Our starting design is a nanobody that sits against the helices of a death domain-containing protein from Elysia.

Target: MTEEATPRPGTKREPEVLTDASLTILAHGVGGQDLKGLELAMYLNIPTTTIINCINEVTSVALTDEGTENERSSVALSCILLWKSMTKDTKTRERVKSLEKALREIGKPDVADLFMERHQNNMELSGDIFQ

Starting nanobody: QVQLVESGGGLVQPGGSLRLSCAASGFTSGIIYIGWYRQAPGKQRELVARFFSAGLTNYADSVKGRFTISGDNAKNTVYLQMNSLKPEDTAVYYCNALSPDDDDDSLLKKYWGQGTQVTVSS

A model of the two together, with the target as the first chain:
């Protein structure tokens, strides 16, 4: 759960699909597959220089090497969490739609559909959105 | 303003255990992760373990199975339990946090504690 200060329980303003836990599920499911996590960051309109900064601050290994799935996921998570911070004043509907569209653009329309279903039902994501 | 306060370092014999703590305060933006790096004399600072805000963890291969990172999000604190310590674990251990830069919130910045010495020696 991404919270700036220690918010009181039960006064959540954040949609369940955009909690840190939900975004971690996305980063694990998408971020380790090839460079899909970096592609997601690009389709979220994160500037290239910002994506490079995320890579440099998170890892020193080449992200295309065999066995770097965890590093790729960590970079993806860092990018997505930064995106959430950068868009904190954006309307919830627009933030959710941007992430849905980005998921479709990287070739994950089934994940995008489940993401929207969870949002409509006020549910956090779980690993079951990835088959 | 931004503070990372480490504790728990010290001298221990091989096979022993230590528990490091790091408390973060003064961050106005969300913290991406809090973690531990270490630097042995003559070597570059290397990642030991980190704890992302929702519980994702990363460990260096050299410490997997021996070290455990955990967090208390209510206190913005992470702990590093170090078991089965070896002489090669001797280093200054630095708490670090990754968070948006106060001056340019489109960039991430690493923030560092002062470091705590861990020495594993007979």
């Amino acid at each position: 759960m991404t919270e700036e200060a220690t918010p009181r329980p039960g006064t959540k303003r954040e949609p369940e699909v955009l909690t840190d836990a939900s975004l971690t599920i996305l980063a694990h499911g998408v971020g380790g597959q090839d460079l899909k996590g970096l592609e997601l960051a690009m389709y979220l309109n994160i500037p290239t220089t910002t994506i490079i900064n995320c890579i440099n601050e998170v890892t020193s290994v080449a992200l295309t090497d065999e066995g770097t799935e965890n590093e790729r996921s960590s970079v993806a998570l860092s990018c997505i969490l930064l995106w959430k911070s950068m868009t904190k004043d954006t309307k919830t509907r627009e933030r959710v739609k941007s992430l849905e569209k980005a998921l479709r653009e990287i070739g994950k329309p089934d994940v995008a559909d489940l993401f929207m279903e969870r949002h409509q039902n006020n549910m956090e994501l779980s690993g079951d959105i990835f088959q | 303003q931004v503070q990372l306060v480490e504790s728990g370092g010290g001298l221990v014999q091989p096979g022993g255990s230590l528990r490091l703590s790091c408390a973060a305060s003064g961050f106005t933006s969300g913290i991406i992760y809090i973690g531990w790096y270490r630097q042995a004399p003559g070597k570059q600072r290397e990642l030991v373990a980190r704890f992302f805000s929702a519980g994702l963890t990363n460990y260096a291969d050299s410490v997997k199975g021996r070290f455990t990172i955990s967090g208390d999000n209510a206190k913005n604190t992470v702990y590093l339990q170090m078991n089965s310590l070896k002489p090669e674990d001797t280093a200054v251990y630095y708490c670090n946090a990754l968070s948006p830069d106060d001056d340019d919130d489109s960039l991430l910045k690493k923030y560092w504690g002062q470091g705590t010495q861990v020495t594993v020696s007979s």

Numbering runs sequentially along each chain. All structures and outcomes here are computed, with no experiment behind them. In CDR1, I32 rests on target S78 and L81. In CDR2, F52 covers target S74 and L77, while R50, S53 and N58 supply hydrogen bonds. CDR3 lays P100 and L108 against target L82, and K110 against target E57.

If we introduce I34M+A54G+D102E, should we expect the binder to improve? Of these, only A54 has steady contacts, with target D20 and A21. Yes, improvement is expected, and this mutant becomes the current lead. G54 only grazes that patch, but L56 now meets target S74 and the T57 backbone bonds to target N70. These contacts may help, though no single substitution can be credited.

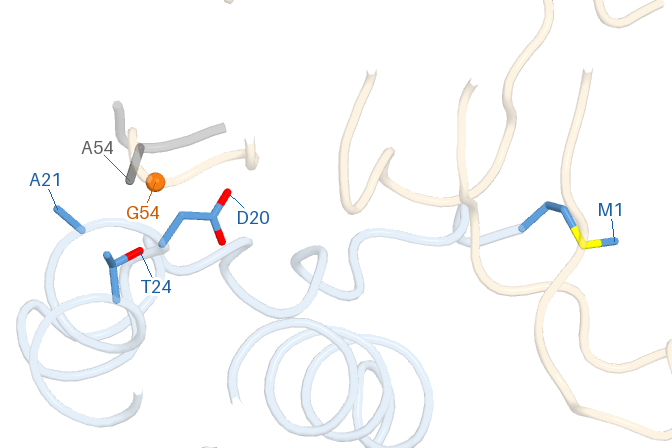
A54G near target D20, A21 and T24, with the old side chain gray, the new orange and the target blue. These views use one predicted model apiece and draw its polar contacts as dashes; some don't hold up in repeat predictions, and the text doesn't count them.

Does D105P, replacing a CDR3 aspartate with no steady contact, reduce binding? No, predicted binding increases, and we keep it. P105 brushes target L82 and M86, and the pose shifts, bringing L98 onto target E57 and L107 onto target N53. Proline may stiffen the loop, or losing a charge beside a hydrophobic patch may help.

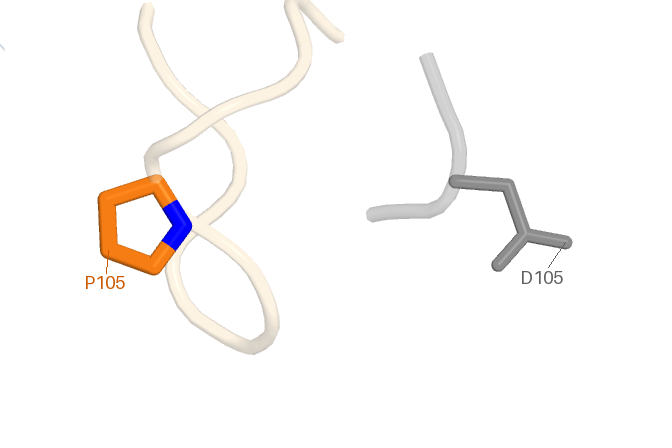
D105P, with the old binder laid onto the new pose.

Does R50H+P105E+K109R disrupt association? R50 bonds to the backbone of target V58, P105 skims target L82 and M86, and K109 grazes target E57. Yes, severe disruption is predicted, and no reliable pose emerges. Histidine may lack the reach, or glutamate may undo the proline's benefit.

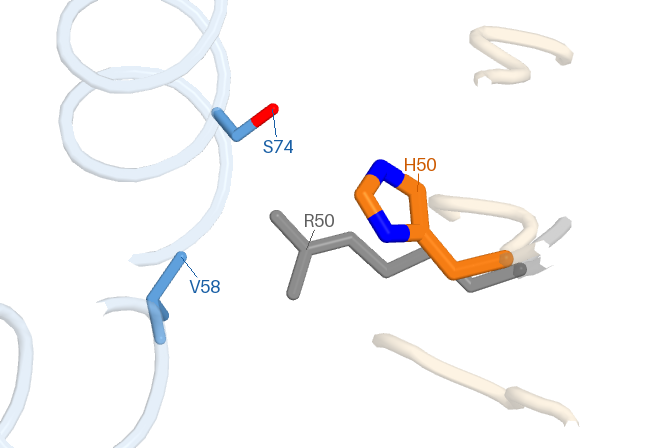
R50H laid onto the earlier pose, near target V58 and S74.

Should we expect improvement from G54I+P100A+D104G? G54 grazes target D20, A21 and T24, P100 leans on target L82, and D104 has no steady partner. Yes, the prediction improves, and all three join the current lead. I54 has no steady contact and A100 only faint ones, but the binder resettles: the G30 backbone bonds to target S85, Y33 to target E57, and R50 to that glutamate's backbone. The benefit is probably indirect, through loop shape.

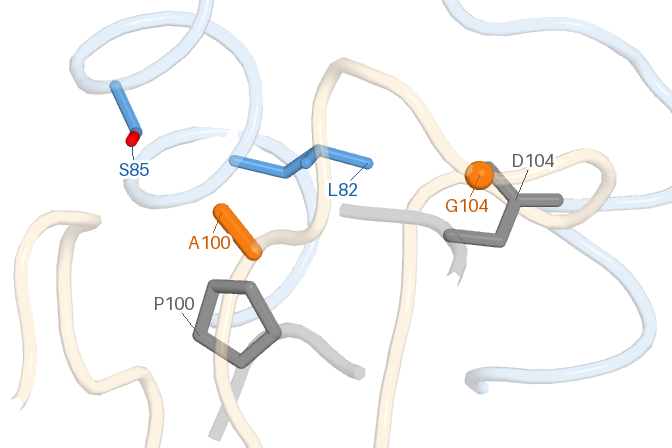
P100A+D104G near target L82 and S85.

Does F52L+E102D+L107T reduce binding? In the current lead, F52 rests on target S74, E102 bonds to target S85 and touches M86, and L107 nestles against target P47, L82 and M86. Yes, predicted binding falls sharply, leaving no dependable pose. All three side chains shrink, so they may fall short of their partners.

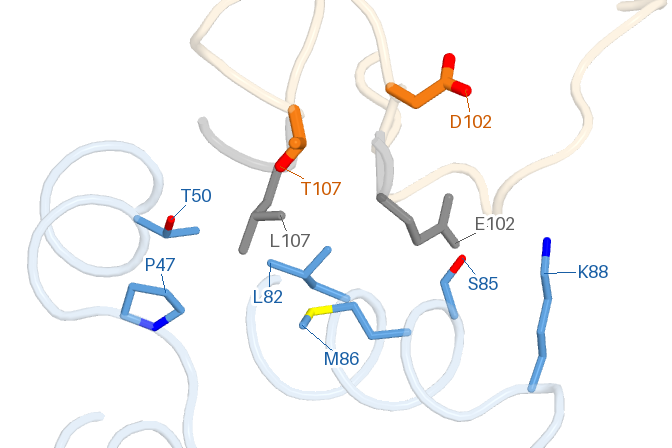
L107T+E102D laid onto the earlier pose, near target P47, L82, S85 and M86.

Does F52S+S53Y+L108F disrupt association? F52 contacts target S74, S53 bonds to target T24, and L108 lies against target T50 and L82. Yes, modelled association suffers badly, and the binder cannot be placed with confidence. Removing one aromatic ring while adding two elsewhere plausibly spoils the fit.

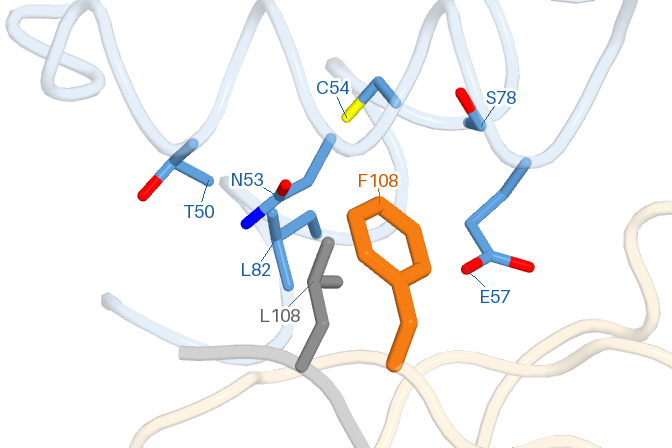
L108F near target T50, N53, C54 and L82.

If we introduce G30E+L56V+E102Y, should the binder improve? The G30 backbone and E102 both bond to target S85, while L56 spans target S73, S74 and L77. No, expect a steep decline. E30 and Y102 still bond to target S85, but the pose shifts, V56 meets target T24 and L77, and Y33 and R50 lose their bonds to target E57. A new salt bridge from R50 to target E71 apparently cannot compensate.

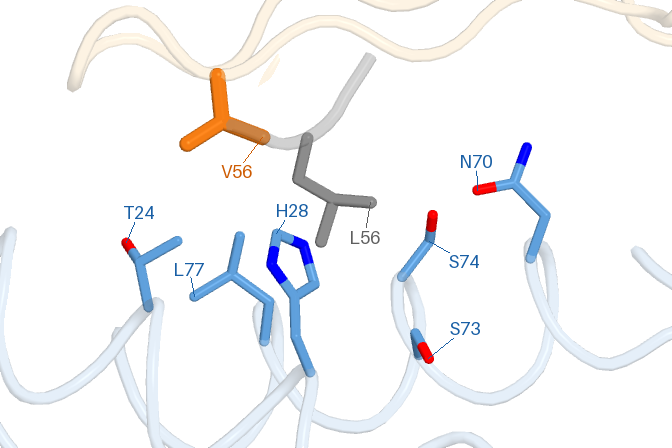
L56V near target T24, S73, S74 and L77.

Does R50K+G55R+L107Y reduce binding? R50 bonds to the backbone of target E57, the G55 backbone bonds to target H28, and L107 covers target P47, L82 and M86. Yes, a large reduction is predicted. K50 keeps its bond, but R55 does not, and Y107 settles on target P47 and T50. Leaving the target's hydrophobic L82 and M86 may be costly, as may the hydrogen bonds lost by S53, N58 and S106.

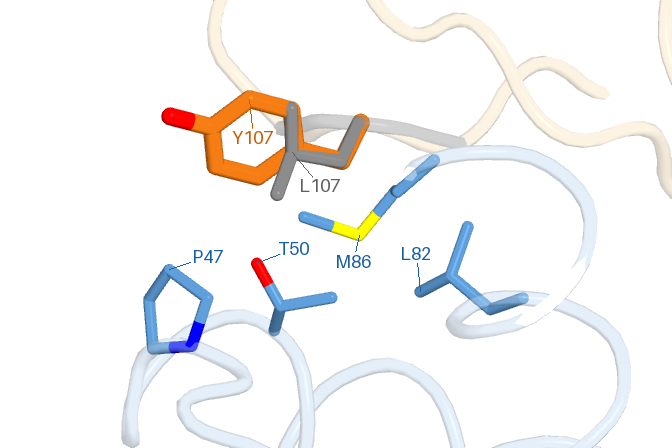
L107Y near target P47, T50, L82 and M86.

Does I32P+S53G+G55S disrupt association? I32 sits on target S78, while S53 and G55 bond to target T24 and H28 respectively. Yes, computed association is far poorer, with no trustworthy pose. Each substitution adds or removes a proline or glycine, so altered backbone shape is a reasonable suspect.

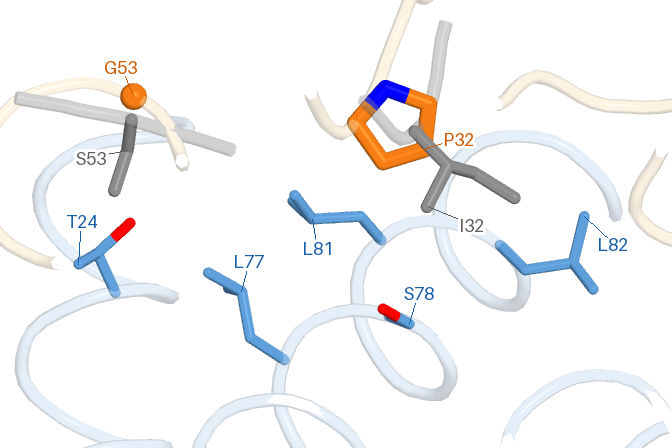
I32P+S53G near target T24, S78 and L81.

Should we expect a better binder from T28R+F52K+L56V? The T28 backbone bonds to target K88, F52 touches target S74, and L56 lies across target S73, S74 and L77. No, expect a much worse one, whose placement is uncertain. A charge at binder position 52 and a shorter side chain at 56 may both loosen CDR2's packing.

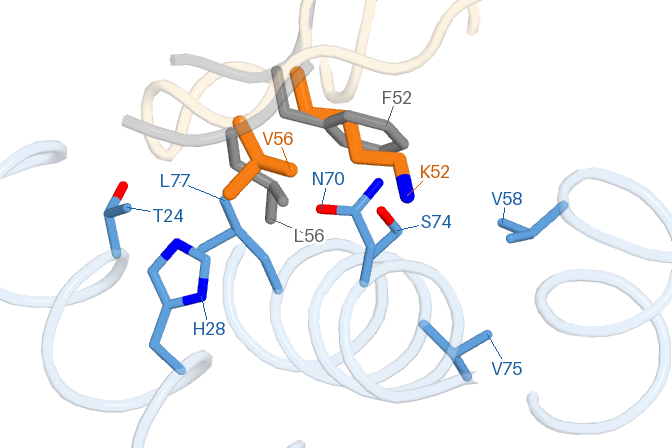
L56V+F52K laid onto the earlier pose, near target V58, S74 and L77.

Does I32Q+S53H+E102S reduce binding? The old residues engage target S78, T24 and the S85–M86 pair, respectively. Yes, predicted binding drops steeply. With no credible pose, contacts cannot tell us which substitution is responsible.

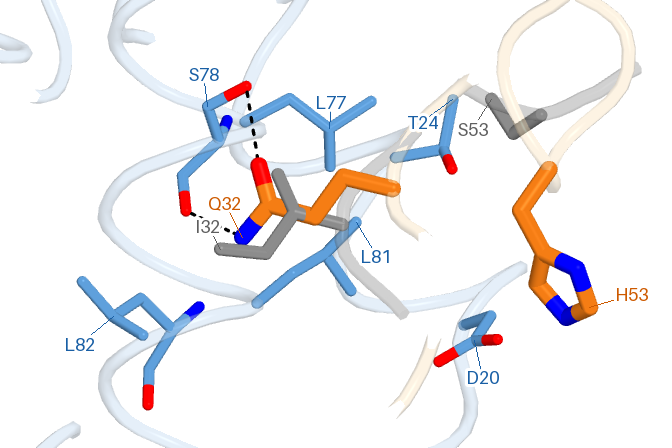
I32Q+S53H near target T24, S78 and L81.

Does L107S alone disrupt association? This is the CDR3 leucine lying on target P47, L82 and M86. Yes, the predicted disruption is large. Serine scarcely reaches target L82, the pose shifts, and G30, Y33 and R50 lose their bonds to target S85 and E57. Here the substitution is isolated, and it suggests that leucine's fit on this hydrophobic patch holds the other loops in register.

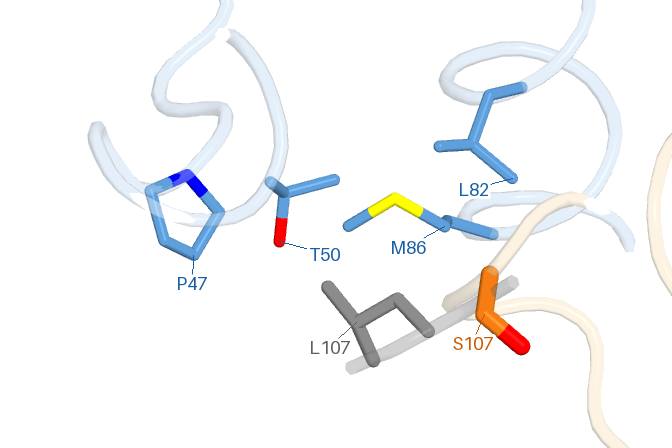
L107S near target P47, T50, L82 and M86.

If we introduce F52L+G55Y+L98I, should we expect improvement? F52 meets target S74, the G55 backbone bonds to target H28, and L98 brushes target E57. No, expect a large decline. Those contacts all survive and some packing is added, although Y33 loses its bond to target E57. The contacts do not readily explain so large a fall.

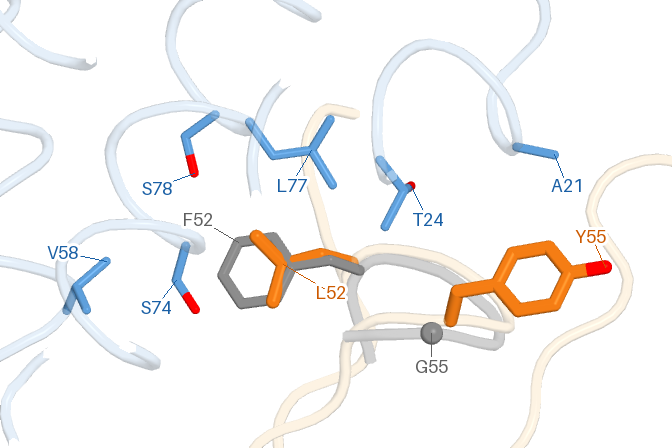
F52L+G55Y near target T24, S74 and L77.

Does N58Q+E102Q+L107N reduce binding? N58 bonds to target S74 and E102 to target S85, while L107 occupies its hydrophobic patch. Yes, modelled binding is much weaker. In a shifted pose, Q58 bonds instead to the backbone of target V58, and Q102 and N107 make only glancing contact. Polar asparagine probably suits the patch poorly, like serine, though the other substitutions may contribute.

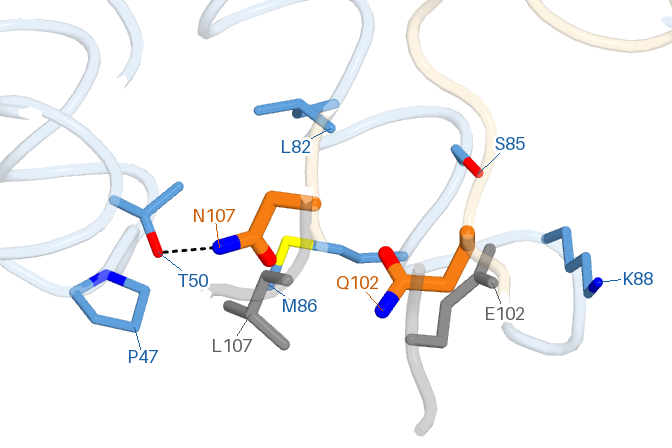
L107N+E102Q near target P47, L82, S85 and M86.

Does G30Y+I32V+S106R disrupt association? The G30 and S106 backbones bond to target S85 and T50 respectively, and I32 rests on target S78. Yes, association is predicted to suffer greatly. V32 keeps its contact, but the pose shifts, Y30 reaches target D20, T24 and L81, and both backbone bonds disappear, along with those from Y33 and R50 to target E57. The bulkier side chains may force a less favorable seating.

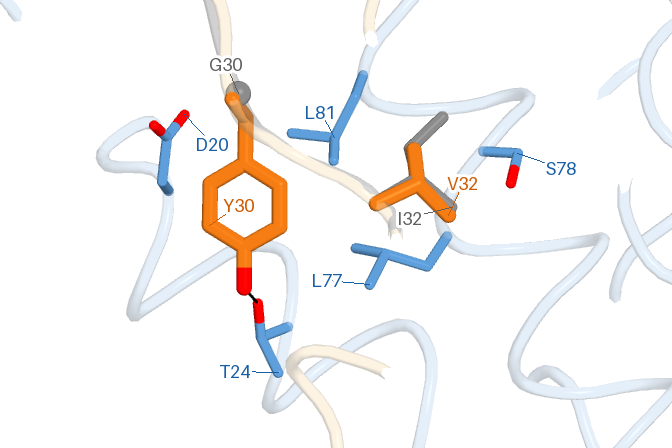
G30Y+I32V, with the old binder laid onto the new pose, near target D20, T24, S78 and L81.

The best design is therefore the fourth mutant, which carries I34M+A54I+P100A+D102E+D104G+D105P relative to the start. It is predicted to bind far better than the starting nanobody, with a confidently modelled interface.

Final nanobody: QVQLVESGGGLVQPGGSLRLSCAASGFTSGIIYMGWYRQAPGKQRELVARFFSIGLTNYADSVKGRFTISGDNAKNTVYLQMNSLKPEDTAVYYCNALSADEDGPSLLKKYWGQGTQVTVSS

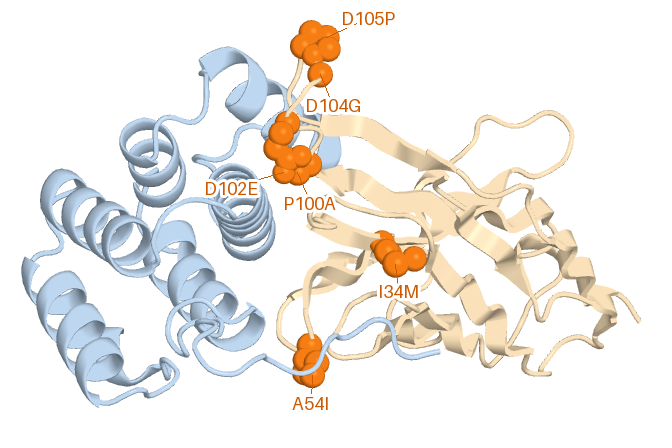
The final complex, with the target pale blue, the binder pale orange and side chains that differ from the start as orange spheres.

So what does this target want? Most clearly, the predictions favor leucine at binder position 107, against target P47, L82 and M86, with L108 alongside. They also favor hydrophobic side chains along the target helix from S73 to S78, supplied by I32, aromatic F52 and L56. Around these lie polar contacts: Y33, R50 and the salt-bridging K110 on target E57, E102 on target S85, S53 on target T24, and N58 on target S74. Small residues appear preferable at binder positions 30, 55 and 106, which bond through their backbones. Apart from L107, these preferences are inferred from contacts and combined substitutions.

The predictions argue against polar residues at 107, against trimming the hydrophobic contacts, and against added bulk where the backbone does the bonding. The room for predicted improvement lies at lightly engaged loop positions, as with proline at binder position 105.